Interviewer: The target is a histidine phosphatase family protein from Gammaproteobacteria, or possibly one domain of it, and the binder is a 91-residue minibinder.

The target sequence is: MNQRVWVIRHGKSARPFGVLDQNRPLAKRASEDATLIRDWLHSGPTLFVPSAAARAVQTAQLLTDDVPVLPNAALYVASPGEFLGVVEDTLAGHRDDHVAFIGHNPTVTSLVNHLAGRTVTDSVPTLGVAAFENVGGRWQLLDYVTPKELR

The starting binder is: MLKSLLDLNVFKEKGKNGETYFIFNLSNFSSDKFLLIKFDKDGTSAEAEFLSSKELRELIEKKPELQQAIAGFDGDDEEEKKKYLKESFGL

This is the structural model for those sequences.
């Protein structure tokens, strides 16, 4: 079975007074967007790997009830190469071949365009998702969707 | 030209003693570099340092308020763009 990866930007976030950036929670809109994306994902991913930032973990929690969620601290303030390294290390060391990664811009946008081999978008919006399949050692873009397109 | 400035991921934030921090995200797939520039309260001296992603995360652990200097990289799109433009061009 070919490996599949979903690269996801976390959902829209709130900015309550006195809360550090790592601890900012999702905004109310994120739940509506996540419902659309969750329906589109179906049961595709068998593992979610969000950034350790609260908004990324909460995004994963909205996208699944029963799939494991394994936060990775390196995905917060990750360079594109570091993010890709986490993707590759996760797939090499895991039994799961279908993994969703949830991160932050600008790195998520850079990674999506890099894996696609072309500019898919100038900016991945919150809860935007790009799906990739590895065929013969190369990533191929399967689809790119946003909550706006699914409404 | 403005798009090029935004591509540098410039963000201005003040430290506890009135310091001003600029963090430039210079990272790409070939380079894991962030540039930190710190101005003193009066803007009369500056220090510059290149950091890796890991080093920047470690610095944020030691100085949590620095997270405000990177908040414009990722967050609410409109609010972050407004804050970024105001702080970057209000200098």

What does the site look like?

Designer: It includes a polar, largely basic pocket around target R9, H10, R55 and H104, a loop carrying V77, A78 and S79, and a helical surface that includes P80, L84 and L111. All structures and effects on binding here are computed, judged from how a prediction model rates the interface rather than from measurement.

Interviewer: What happens with G75A in the binder?

Designer: This candidate is predicted to bind better and becomes the current lead. Either residue at this loop position hydrogen bonds to target R9 through its backbone, but neighbouring binder D76 now adds a backbone hydrogen bond to R9 and contact with target T126. Alanine is less flexible than glycine, so it may steady the loop.

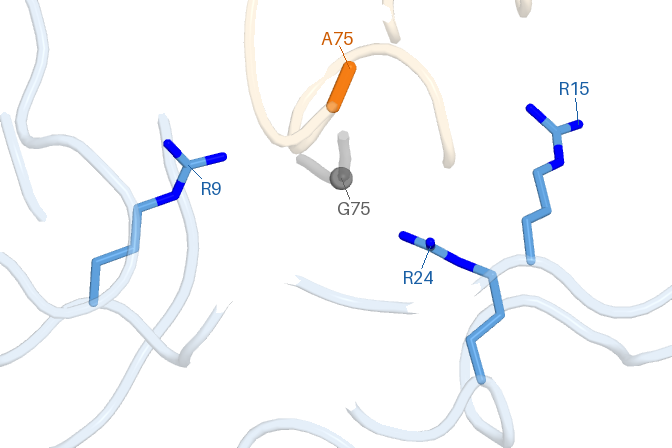
G75A is shown with the old residue in gray, the new one in orange, and target R9, R15 and R24 in blue. Dashes in these pictures mark polar contacts in a single prediction; the text goes by what most predictions agree on, which may be fewer bonds.

Interviewer: And K54E, in the binder's second helix?

Designer: Predicted affinity is lower, so lysine stays. Neither residue keeps up a contact with the target, though binder S53 loses its contact with target A78, and binder D76 a hydrogen bond to target S13. The contacts do not explain how the charge reversal causes this.

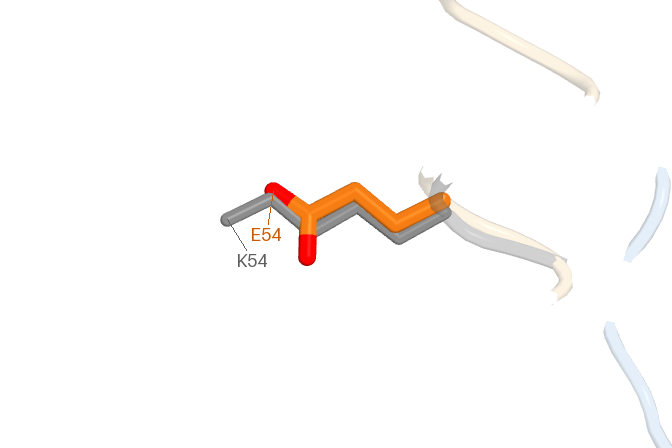
K54E is shown with no target residue near enough to draw.

Interviewer: What about R57K, in the same helix?

Designer: It is predicted to bind far worse than the current lead. Lysine keeps the salt bridge to target E82 and the hydrogen bonds to the backbone of target A74 and Y76, but rests against V77 instead of A74, while binder S53 loses target A78. Arginine's broad, flat guanidinium group may fit in a way that charge alone cannot reproduce.

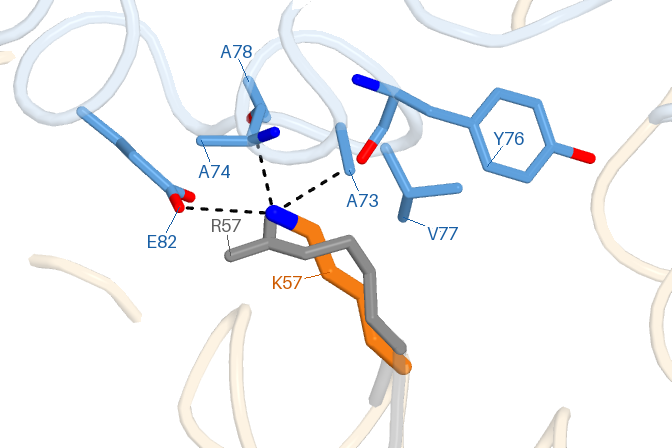
R57K is shown with target A73, A74, Y76, V77, A78 and E82.

Interviewer: How does F34M fare, in the binder's third strand?

Designer: This replacement lowers predicted affinity. Phenylalanine lies against target V77, whereas methionine makes no lasting contact, although binder R57 gains contact with target Y76. A rigid ring probably covers the valine more reliably than a flexible chain.

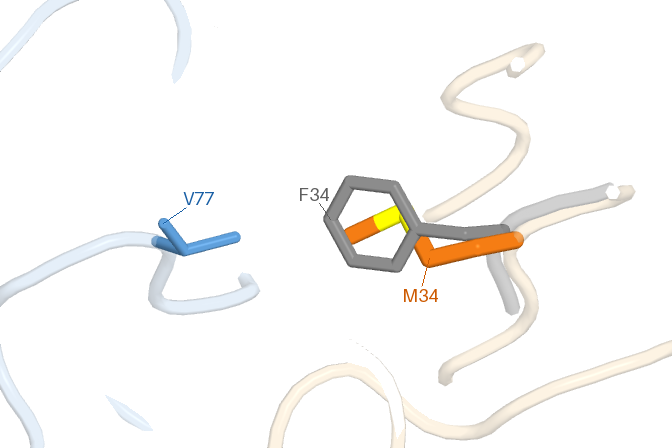
F34M is shown beside target V77.

Interviewer: What does Q67K do in the binder's third helix?

Designer: Predicted affinity is far lower. Glutamine hydrogen bonds to the backbone of target D21 and Q22, while the lysine candidate cannot be placed reliably, so its contacts are unknown. An amide can both donate and accept hydrogen bonds, which may suit this backbone better than lysine's donor-only tip.

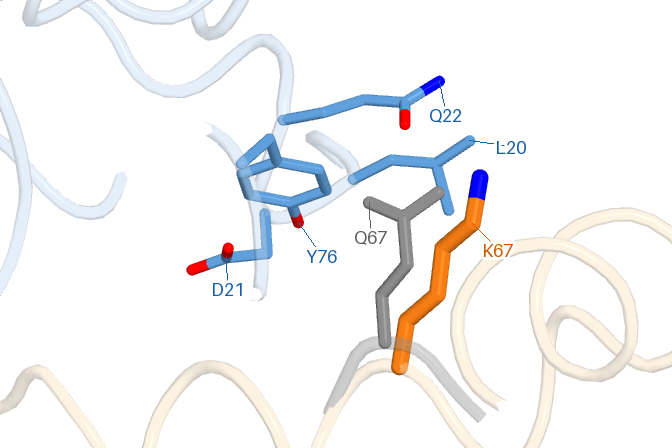
Q67K is shown with target L20, D21, Q22 and Y76.

Interviewer: And A71I, a turn further along?

Designer: The candidate is predicted to bind worse, so alanine remains. Alanine sits against target D21, whereas isoleucine meets target R15, and binder R57 picks up target Y76. A bulky, branched hydrocarbon may be a poor match for these charged surroundings.

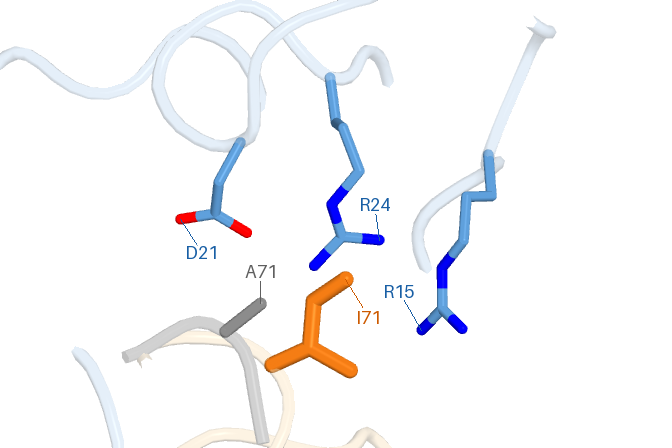
A71I is shown with target R15, D21 and R24.

Interviewer: What comes of L56F, in the binder's second helix?

Designer: Predicted affinity is higher, and the current lead now carries G75A/L56F. Leucine rests on target V77, yet phenylalanine only grazes it. Meanwhile, binder I70 gains contact with target D21 and V77, and binder S53 trades a hydrogen bond to target E82 for one to the backbone of target S79. The benefit therefore seems indirect, perhaps from the larger ring adjusting how the helices sit.

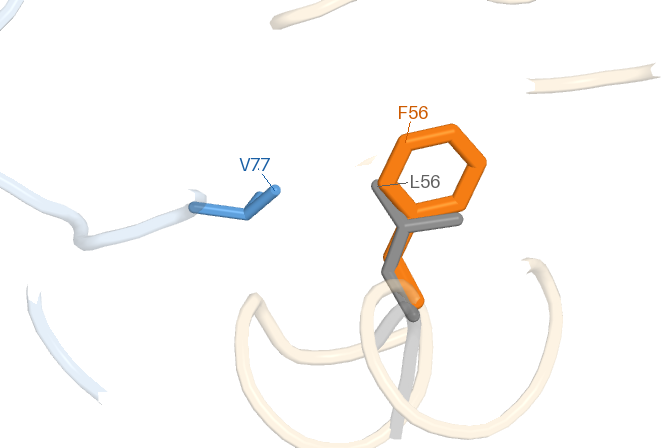
L56F is shown beside target V77.

Interviewer: How about D76T, in the loop after the binder's third helix?

Designer: It is predicted to bind far worse than the current lead. Aspartate forms a salt bridge with target K12, lies against K12 and T126, and makes backbone-mediated hydrogen bonds with target R9 and S13. With threonine, the binder's placement is too uncertain to describe. Losing the negative charge beside a basic pocket is a plausible cause.

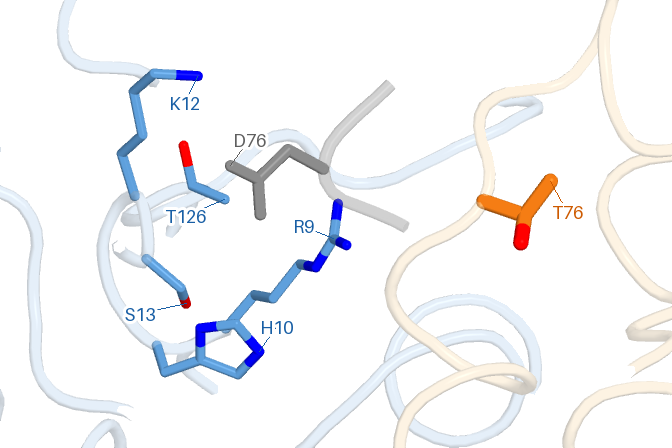
D76T is overlaid on the earlier design's pose, with target R9, H10, K12, S13 and T126.

Interviewer: What about P64A, in the binder's third helix?

Designer: Predicted affinity falls sharply. Proline nestles against target L20, which alanine hardly reaches. Binder D32 also loses contact with target S79, and binder S53 loses both target A78 and its hydrogen bond to the S79 backbone. Proline may supply a nonpolar contact together with a backbone constraint that positions the wider interface.

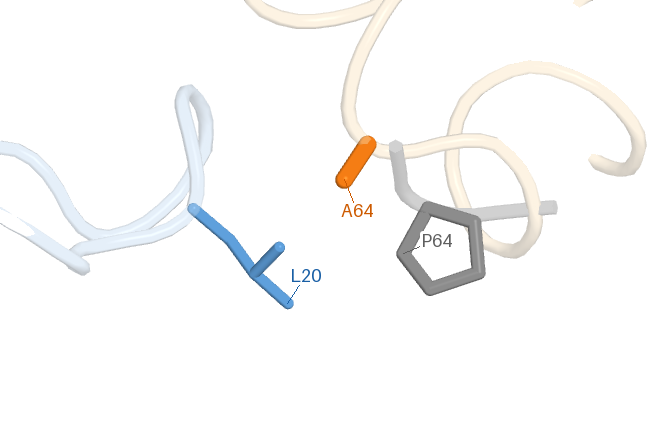
P64A is shown beside target L20.

Interviewer: And the binder loop replacement N28Y?

Designer: Predicted affinity is about the same, and the current lead keeps asparagine. Both side chains only brush target P80, so the ring apparently finds little new surface. Binder F29 loses contact with target S110, and binder R57 no longer rests on target V77, without an evident net cost.

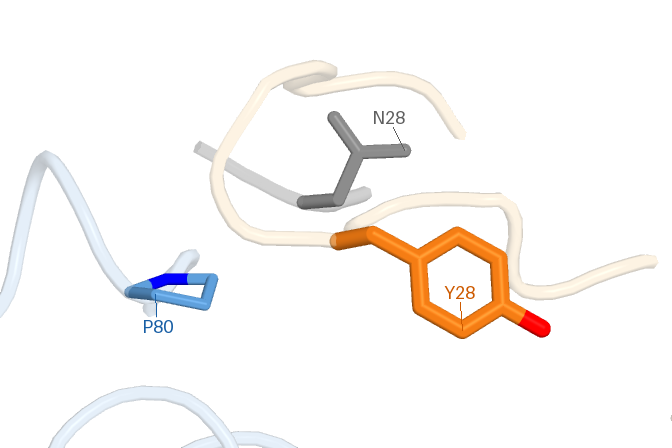
N28Y is shown beside target P80.

Interviewer: Back in the binder's second helix, what does K54A do?

Designer: It is predicted to bind about as well and is not carried forward. Lysine and alanine each make only glancing contact with target E82, and binder S27 loses contact with target S79. The positive charge thus looks dispensable. Glutamate's earlier penalty might reflect repulsion from E82, though that candidate comes from a different lead.

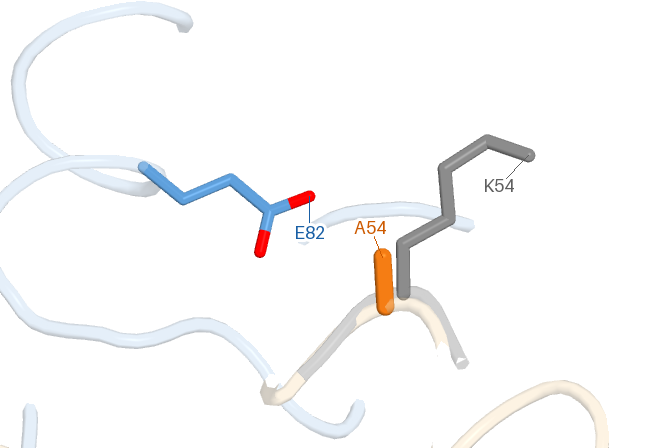
K54A is shown beside target E82.

Interviewer: How does S27Y fare, in a binder loop?

Designer: Predicted binding is essentially unchanged, so serine stays. Serine touches target S79, while tyrosine spreads across V77, A78, S79 and P80. However, binder D32 loses target S79, and binder S53 gives up target A78 and its S79 backbone hydrogen bond while regaining a bond to target E82. The gains and losses may cancel.

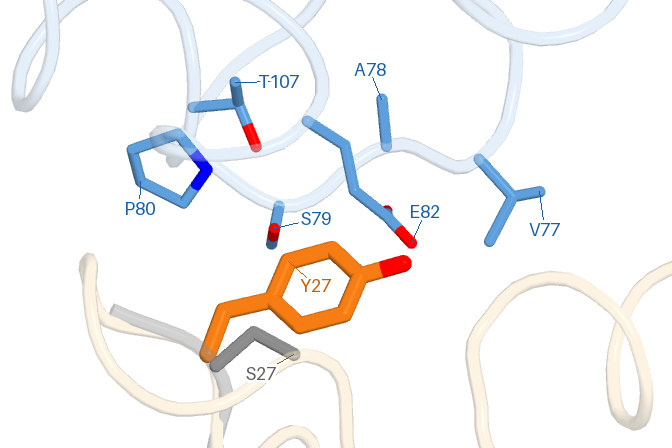
S27Y is shown with target V77, A78, S79, P80, E82 and T107.

Interviewer: What happens with F34L, in the binder's third strand?

Designer: This candidate is predicted to bind worse. Like methionine, leucine fails to maintain phenylalanine's contact with target V77. Binder D32 and S53 also lose contacts along target A78 and S79. Both replacements are hydrophobic, which suggests that the ring's shape and reach matter.

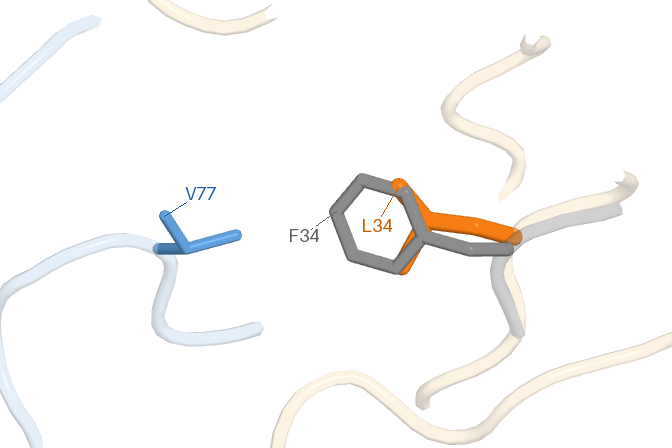
F34L is shown beside target V77.

Interviewer: And D32K, in the loop before that strand?

Designer: Predicted affinity is lower. Aspartate lies against target S79, close to the like charge of target E82, so lysine might seem a natural partner. Yet it forms no salt bridge or other steady contact. Binder S27 loses target S79 and binder F29 loses target S110, although binder S53 gains a hydrogen bond to the target V77 backbone. Aspartate may help hold the binder loop in shape.

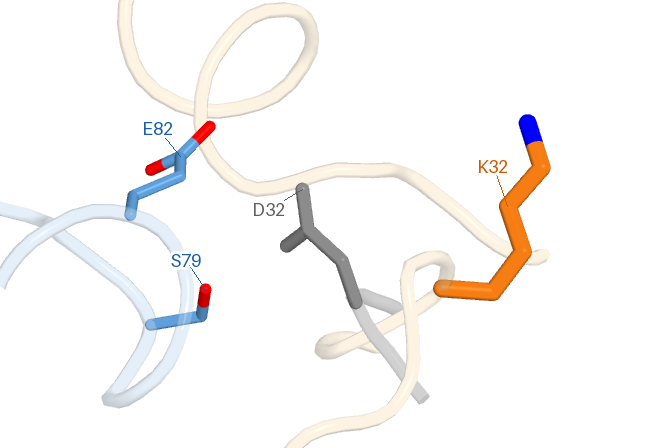
D32K is shown with target S79 and E82.

Interviewer: What about F73W, in the binder's third helix?

Designer: It is predicted to bind worse than the current lead. Either ring only skims target N105 and P106, while binder S53 gains a hydrogen bond to target E82 and loses contact with target A78. These small shifts leave the result unexplained.

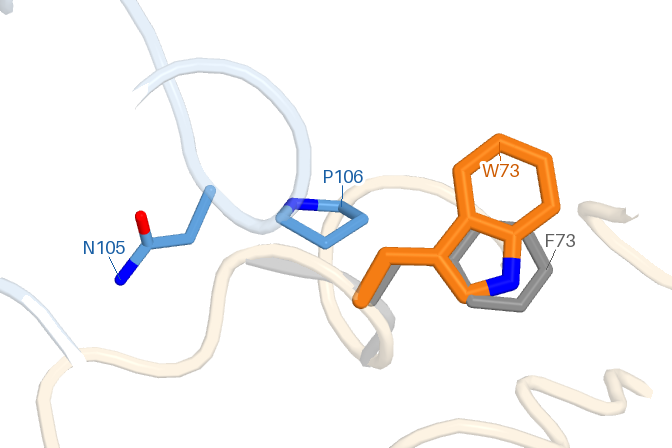
F73W is shown with target N105 and P106.

Interviewer: And D74L, at the next binder position?

Designer: Predicted affinity is much lower, so aspartate stays. It forms salt bridges with target R9 and R55 and hydrogen bonds with target H10, H104 and the N105 backbone. Leucine makes only faint contacts around the pocket. Binder S53, R57 and I70 also lose contacts, and a new salt bridge from binder E80 to target K12 does not compensate. The likely reason is that a hydrocarbon cannot satisfy the charged and polar groups that surround the carboxylate.

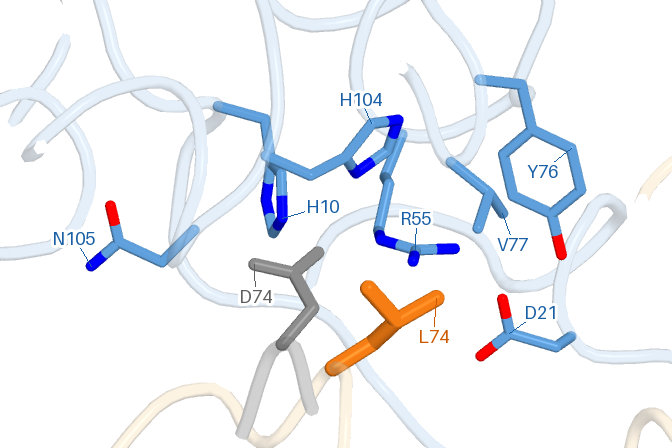
D74L is shown with target H10, D21, R55, Y76, V77, H104 and N105.

Interviewer: Which design is best overall?

Designer: The one carrying G75A/L56F. It is predicted to bind far better than the starting binder, and its interface is modelled with confidence.

Its sequence is: MLKSLLDLNVFKEKGKNGETYFIFNLSNFSSDKFLLIKFDKDGTSAEAEFLSSKEFRELIEKKPELQQAIAGFDADDEEEKKKYLKESFGL

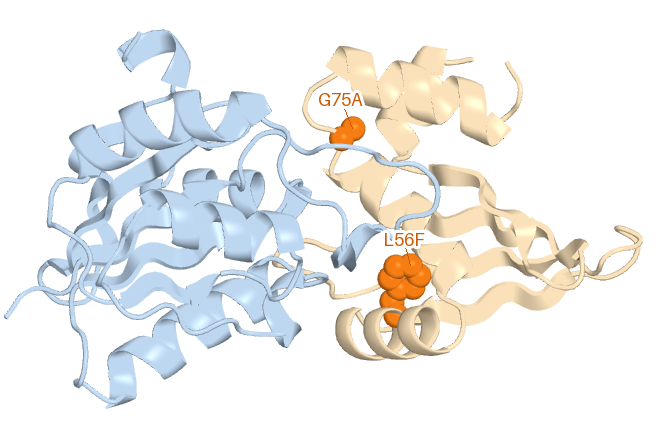
The whole final complex is shown with the target in pale blue, the binder in pale orange, and the G75A/L56F side chains as orange spheres.

Interviewer: So what does this target want from a binder?

Designer: The predictions favor acidic side chains at the basic pocket, with binder D74 engaging target R9, R55 and the histidines, and binder D76 pairing with target K12. Between them, alanine is preferred to glycine. Along the target's backbone, they favor the amide of binder Q67 at target D21 and Q22, and binder R57 at target A74 and V77, where the arginine also reaches target E82.

For nonpolar contact, they favor binder P64 against target L20, the ring of binder F34 against target V77, and phenylalanine at binder position 56, which may help seat binder I70. Binder F29 covers the target's helical surface around P80, L84 and L111, though no replacement tests it.

The predictions argue against removing the pocket-facing charges, putting lysine at binder positions 32, 57 or 67, placing glutamate at 54, or enlarging 71 and 73. Tyrosine at binder position 27 or 28 brings no expected gain. Even conservative replacements such as R57K and F34L lower predicted affinity, so a side chain's shape appears to matter alongside its charge or hydrophobicity.